Client: The target is a DUF3861 domain-containing protein from Xanthomonadaceae: MANSSHRYRLTVTPIESDGLPCQNRCTLEFEHSCHDDWTRILENVQRLRGFNGDERAALVIGTKLLSGLMLAHRKDQADLFEPLQPALAEFIKGLKQRSTLQGDELR

The starting minibinder is: SEKENKETFKKMKNVLQILFPEPDPDLDRLLERIKNASPEKILKEMLKFVDEKLADDKDKAEDYKEILRDQYEIFQEKLRRRRQ

The predicted pose of the binder on its target:
């Protein structure tokens, strides 16, 4: 069977501190596995009004990381994630609506 | 109860919308069709939707179905405890 799972290495490299180039060599790295192709999702939100490209990437990646953890830990951290689930669903619904309206305006 | 059925629908709708975040008229039609259904019918129809939507990715479909079953069980247990 085809496996469409995706595995990402996320790297956060400090590049500036207090307005000066950061010479700190500490890079934070971790891995995340999911079923989503993030590059494809980023293409789908390219026209999200009110956000620049960096902000759209942060929204997609942040939402996917958080939702992935919420779903993976649904049993052992249910009390932690329970309040988040309806809020996150509503947020995702809002992004969906804004993407649709943006497309309609460009027709 | 009818109230608990509606709460179950809302809980499961939230999960399904997180799993399928992109606009999808088939999802919208499913949600409208089952919004007044019993909890057991809601779960059954959502599992069927996952199988149909992800027919070409069985691993993803099985993961999504397990998430839906687990969320259903957790929420039904919450409702049972609330009644006590």
């Amino acid at each position: 069977m085809a496996n469409s799972s995706h595995r990402y290495r996320l790297t956060v490299t400090p590049i500036e501190s207090d307005g000066l180039p950061c010479q700190n060599r500490c890079t934070l790295e971790f891995e995340h596995s999911c079923h989503d192709d993030w590059t494809r999702i980023l293409e789908n939100v390219q026209r999200l009004r009110g956000f620049n490209g960096d902000e759209r990437a942060a929204l997609v990646i942040g939402t996917k990381l958080l939702s992935g953890l919420m779903l993976a830990h649904r049993k052992d951290q249910a009390d932690l994630f329970e309040p988040l689930q309806p809020a996150l669903a509503e947020f995702i619904k809002g992004l969906k609506q804004r993407s649709t309206l943006q497309g309609d305006e460009l027709r | 109860s009818e109230k608990e059925n509606k709460e179950t629908f809302k809980k499961m709708k939230n999960v399904l919308q997180i799993l399928f975040p992109e606009p999808d008229p088939d999802l919208d039609r499913l949600l409208e069709r089952i919004k007044n259904a019993s909890p057991e019918k809601i779960l059954k129809e959502m599992l069927k939707f996952v199988d149909e939507k992800l027919a070409d990715d069985k691993d993803k479909a099985e993961d999504y179905k397990e998430i839906l079953r687990d969320q259903y069980e957790i929420f039904q247990e919450k409702l049972r405890r609330r009644r006590q």

Consultant: All structures and outcomes here come from computation, with no measured affinities behind them.

Client: What does L79I do? The binder's Leu79, in helix 4, has no consistent contact with the target.

Consultant: Predicted affinity stays about the same. Ile79 makes no lasting contact either, so Leu79 stays.

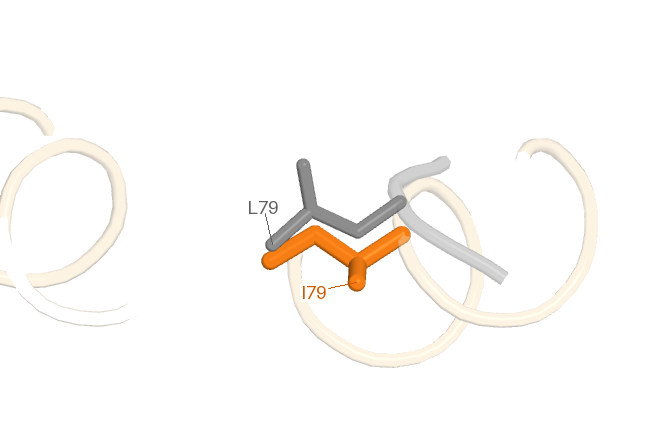
L79I, with no target residue near enough to draw; close-ups show old side chains in gray, new ones in orange and target residues in blue. Here and below, any dashes link polar atoms that lie close in one sampled model; a bond that most other predictions lack is treated as absent in the text.

Client: And I67Y? Ile67, also in helix 4, rests against the target's Leu71 and Arg74.

Consultant: It is expected to hurt and is dropped. Tyr67 keeps those partners, but the binder's Ile18 shifts from target Met70 toward Gln85 and Leu88. The bulky ring may disturb how the helices sit.

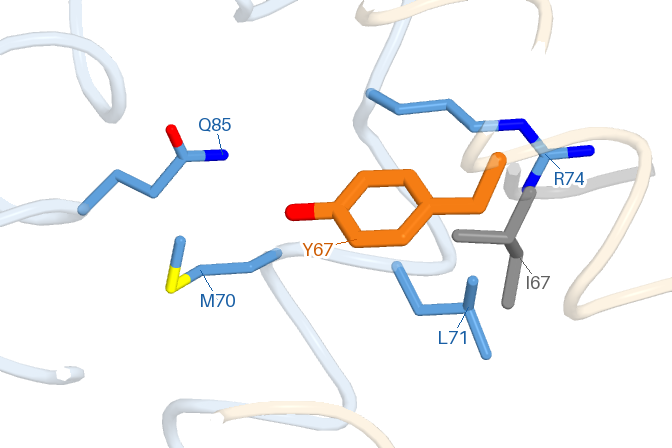
I67Y with target Met70, Leu71, Arg74 and Gln85.

Client: Further along, Ile74 leans on the target's Lys75. How does I74Y fare?

Consultant: The computed effect is neutral, so Ile74 remains. Tyr74 meets target Ala78 and hydrogen-bonds to Glu82, but the binder's Lys11 loses target Gln85, which may cancel the gain.

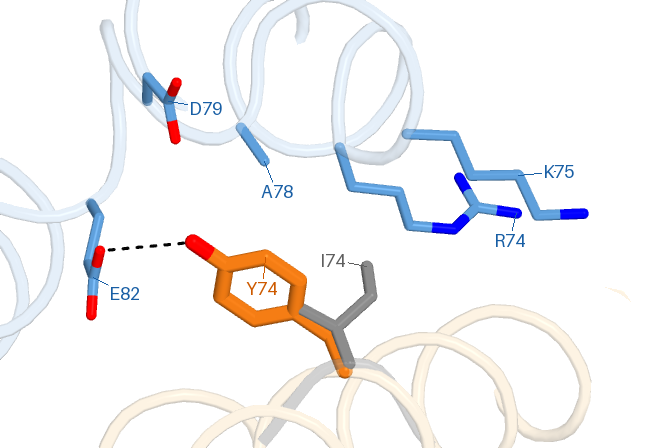
I74Y with target Arg74, Lys75, Ala78, Asp79 and Glu82.

Client: What about I67M, again replacing the isoleucine beside target Leu71 and Arg74?

Consultant: This is expected neither to help nor to hurt, and Ile67 stays. Met67 touches the same residues, its flexible chain perhaps fitting more easily than a ring.

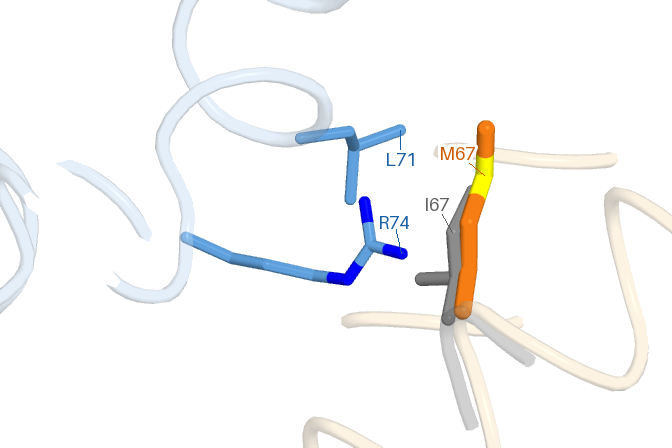
I67M with target Leu71 and Arg74.

Client: Pro23, in the loop after helix 1, touches the target's Lys96. What happens with P23R?

Consultant: Predicted affinity hardly moves. Arg23 touches Lys96 and also Thr100, but forms no salt bridge. Pro23 is retained.

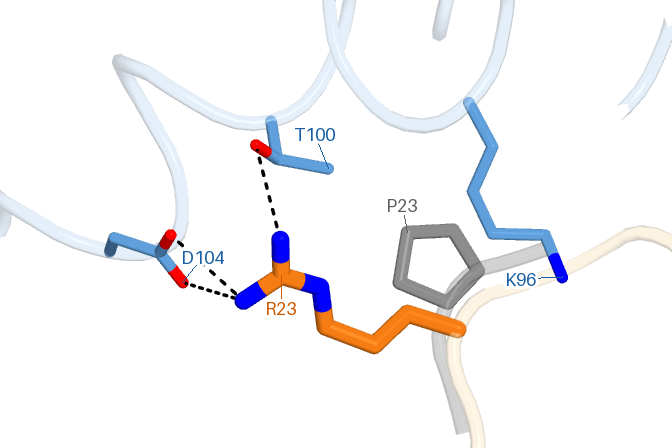
P23R with target Lys96, Thr100 and Asp104.

Client: Ile18, in helix 1, sits against the target's Met70, Ala89 and Ile92. What does I18Y give?

Consultant: It is expected to be a far weaker binder and is discarded. The mutant cannot be placed reliably on the target, so its contacts are unknown. Tyrosine may be too large for this hydrophobic patch.

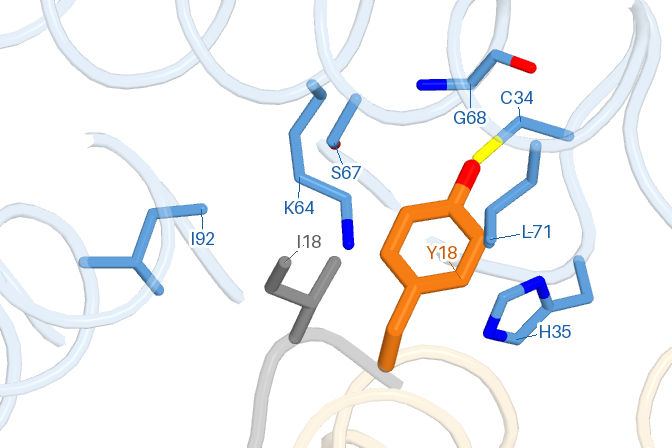
I18Y with target residues including Lys64, Ser67, Leu71 and Ile92.

Client: And I18T, on the same patch?

Consultant: Predicted affinity decreases sharply, again with no dependable binding arrangement. Threonine is branched like isoleucine but smaller and polar. Both mutants suggest a need for a nonpolar side chain of closely matched size, so Ile18 stays.

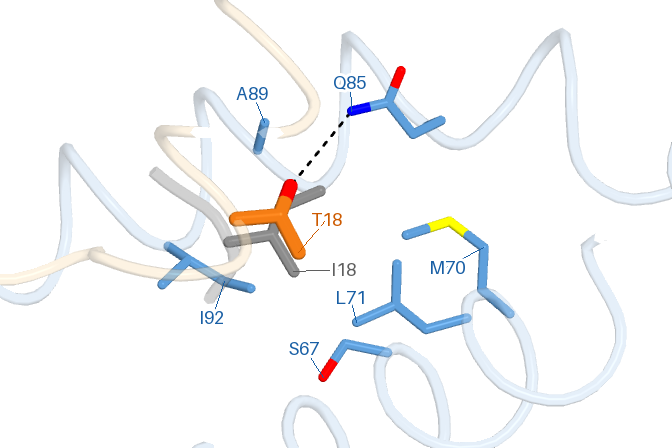
I18T with target residues including Met70, Ala89 and Ile92.

Client: How about K58Q? Lys58, in helix 4, has no regular partner on the target.

Consultant: No real difference is predicted. Gln58 finds no partner either and is not kept.

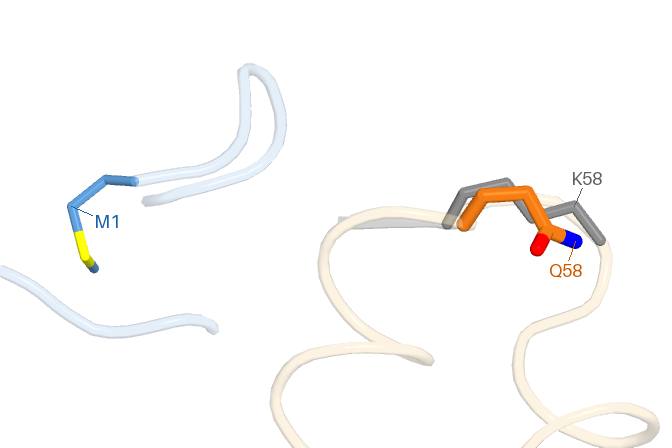
K58Q with target Met1.

Client: Asp63, in the same helix, hydrogen-bonds to the target's His35. What does D63L do?

Consultant: It is computed to be strongly unfavorable, and Asp63 stays. The mutant's placement is too uncertain to read contacts from. Leucine cannot make that hydrogen bond, which may be an important anchor.

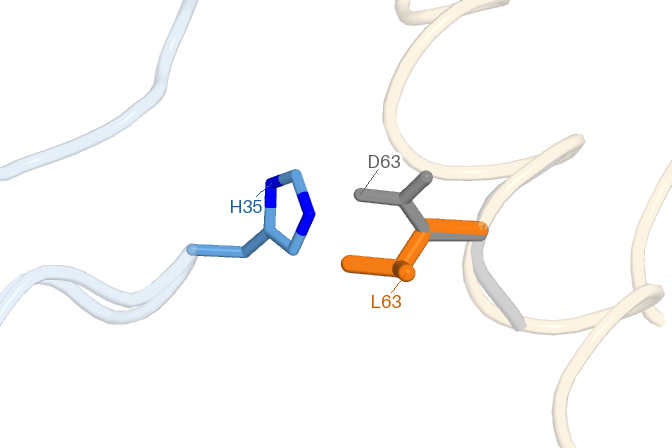
D63L, overlaid on the earlier design's pose, with target His35.

Client: Lys60, a turn earlier, lies against that same target histidine. What about K60R?

Consultant: Predicted affinity increases, making this the best design so far. Arg60 keeps His35 and adds a salt bridge to target Asp36, probably thanks to its longer reach and broader charged tip. That seems to outweigh a lost hydrogen bond between binder Asp57 and target Ser4.

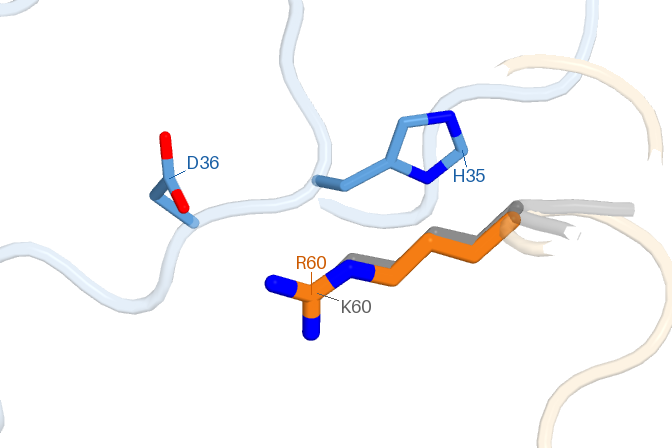
K60R with target His35 and Asp36.

Client: On that background, what does P21F do? The loop's Pro21 only grazes the target's Lys64, Ile92 and Lys96.

Consultant: It is expected to help and is carried forward. Phe21 nestles against target Ile41, Thr63, Lys64 and Ile92, apparently filling a largely nonpolar space that proline left open. The binder's Gln17 also gains hydrogen bonding to target Lys96, and Ile18 reaches target Leu71.

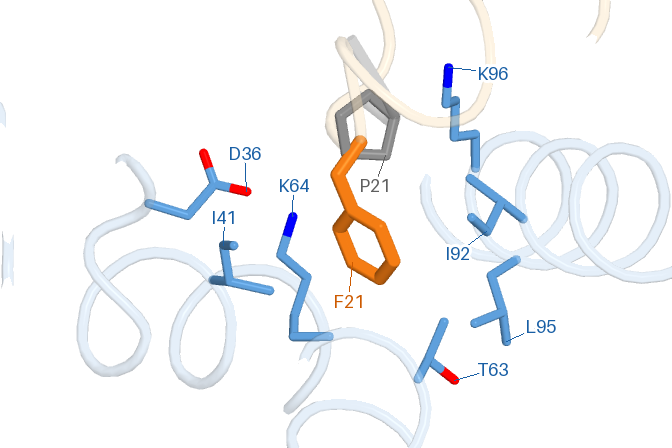
P21F with target residues including Ile41, Thr63, Lys64 and Ile92.

Client: And K11Y/Q71Y? Lys11 in helix 1 and Gln71 in helix 4 both hydrogen-bond to target Gln85, and Gln71 also touches target Arg74.

Consultant: This mutant is expected to be a stronger binder, and both changes are kept. Tyr11 lies against Gln85, while Tyr71 meets target Leu71 and Arg74 and hydrogen-bonds to the Met70 backbone. The rings may cover more surface, but neither can be credited separately.

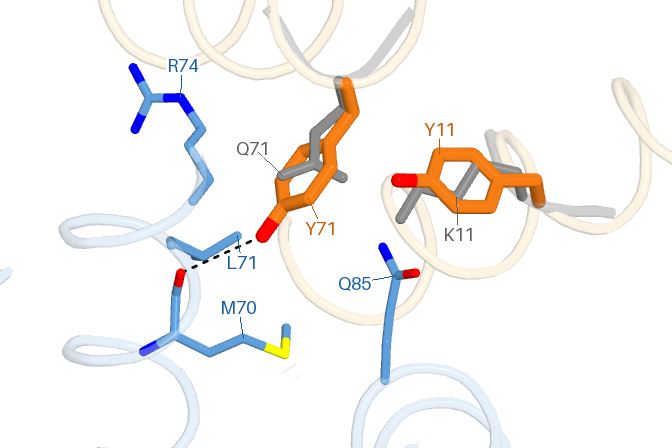
K11Y/Q71Y with target Met70, Leu71, Arg74 and Gln85.

Client: Lys13, in helix 1, makes no persistent target contact. What comes of K13E?

Consultant: The change is computed to be favorable and joins the best design so far. Glu13 forms a salt bridge with target Lys93, so reversing the charge probably turns repulsion into attraction. The binder's Lys10 now pairs with target Glu90, though it also comes near the like-charged Lys93.

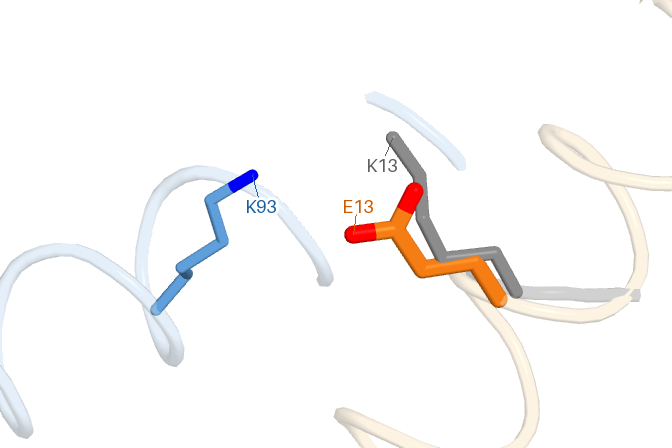
K13E with target Lys93.

Client: Pro23 now touches both Lys96 and Thr100 on the target. How does P23D compare?

Consultant: Predicted affinity is essentially unchanged, and Pro23 stays. Asp23 only brushes those residues, without a salt bridge to Lys96. Neither charge seems to offer an advantage here.

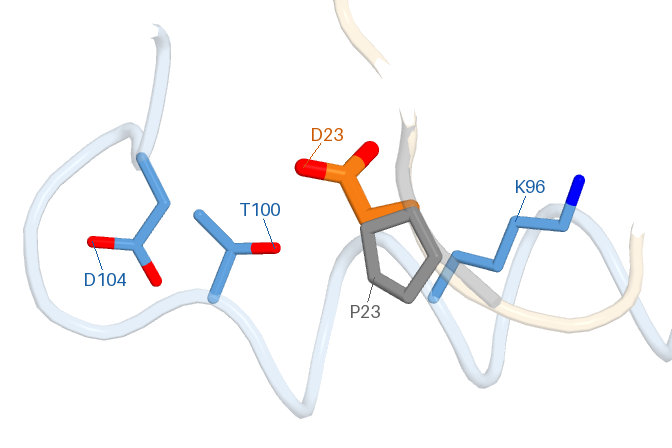
P23D with target Lys96, Thr100 and Asp104.

Client: What about N14I/R60M? Asn14, in helix 1, touches target Ala89, while Arg60 engages target His35 and Asp36.

Consultant: The pair is expected to hurt badly, and neither change is kept. Ile14 touches target Gln85, Pro86 and Ala89, but the binder's Tyr11 loses Gln85, and Gln17 loses a backbone hydrogen bond with target Lys96. Met60 keeps His35 but cannot form the salt bridge. Either change, or both, could be responsible.

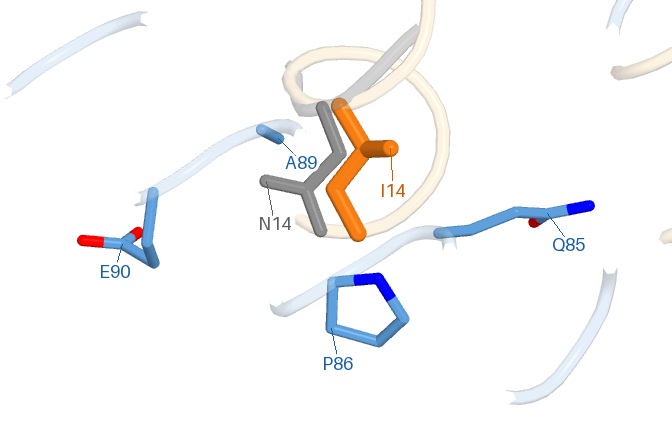
N14I/R60M, showing position 14 with target Gln85, Pro86, Ala89 and Glu90.

Client: And P39K? Pro39, in helix 3, has no sustained contact with the target.

Consultant: The predictions show no meaningful shift. Lys39 does not engage the target either, so Pro39 remains.

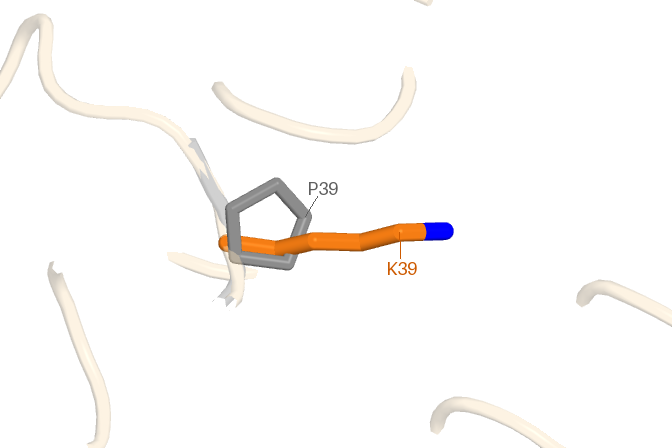
P39K, with no target residue near enough to draw.

Client: Which design comes out best overall?

Consultant: The one carrying K11Y/K13E/P21F/K60R/Q71Y. It is expected to be a far stronger binder than the start, and its interface is modelled with confidence. Its sequence is: SEKENKETFKYMENVLQILFFEPDPDLDRLLERIKNASPEKILKEMLKFVDEKLADDKDRAEDYKEILRDYYEIFQEKLRRRRQ

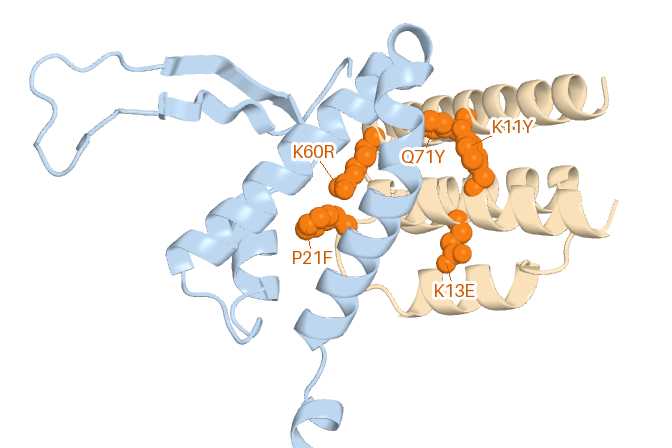
The whole final complex, with the target pale blue, the binder pale orange and side chains that differ from the start as orange spheres.

Client: What does this target want from a binder?

Consultant: The predictions favor a closely fitted hydrophobic center: binder Ile18 on target Met70, Leu71, Ala89 and Ile92, with Phe21 beside it against Ile41, Thr63 and Lys64. Binder position 67, by target Arg74, accepts isoleucine or methionine, and tyrosines at 11 and 71 are favored as a pair.

Around that center, they favor complementary polar groups: binder Asp63 for target His35, Arg60 for Asp36, and Glu13 for Lys93. The modelled interface also pairs binder Glu22 with target Arg40, Asp70 with Arg74 and Lys75, and Lys78 with Glu82, though no mutant tests these.

The predictions argue against tyrosine or threonine at binder position 18, tyrosine at 67, leucine at 63, and combining Ile14 with Met60. The changes tried at 23, 39, 58, 74 and 79 offer no computed gain.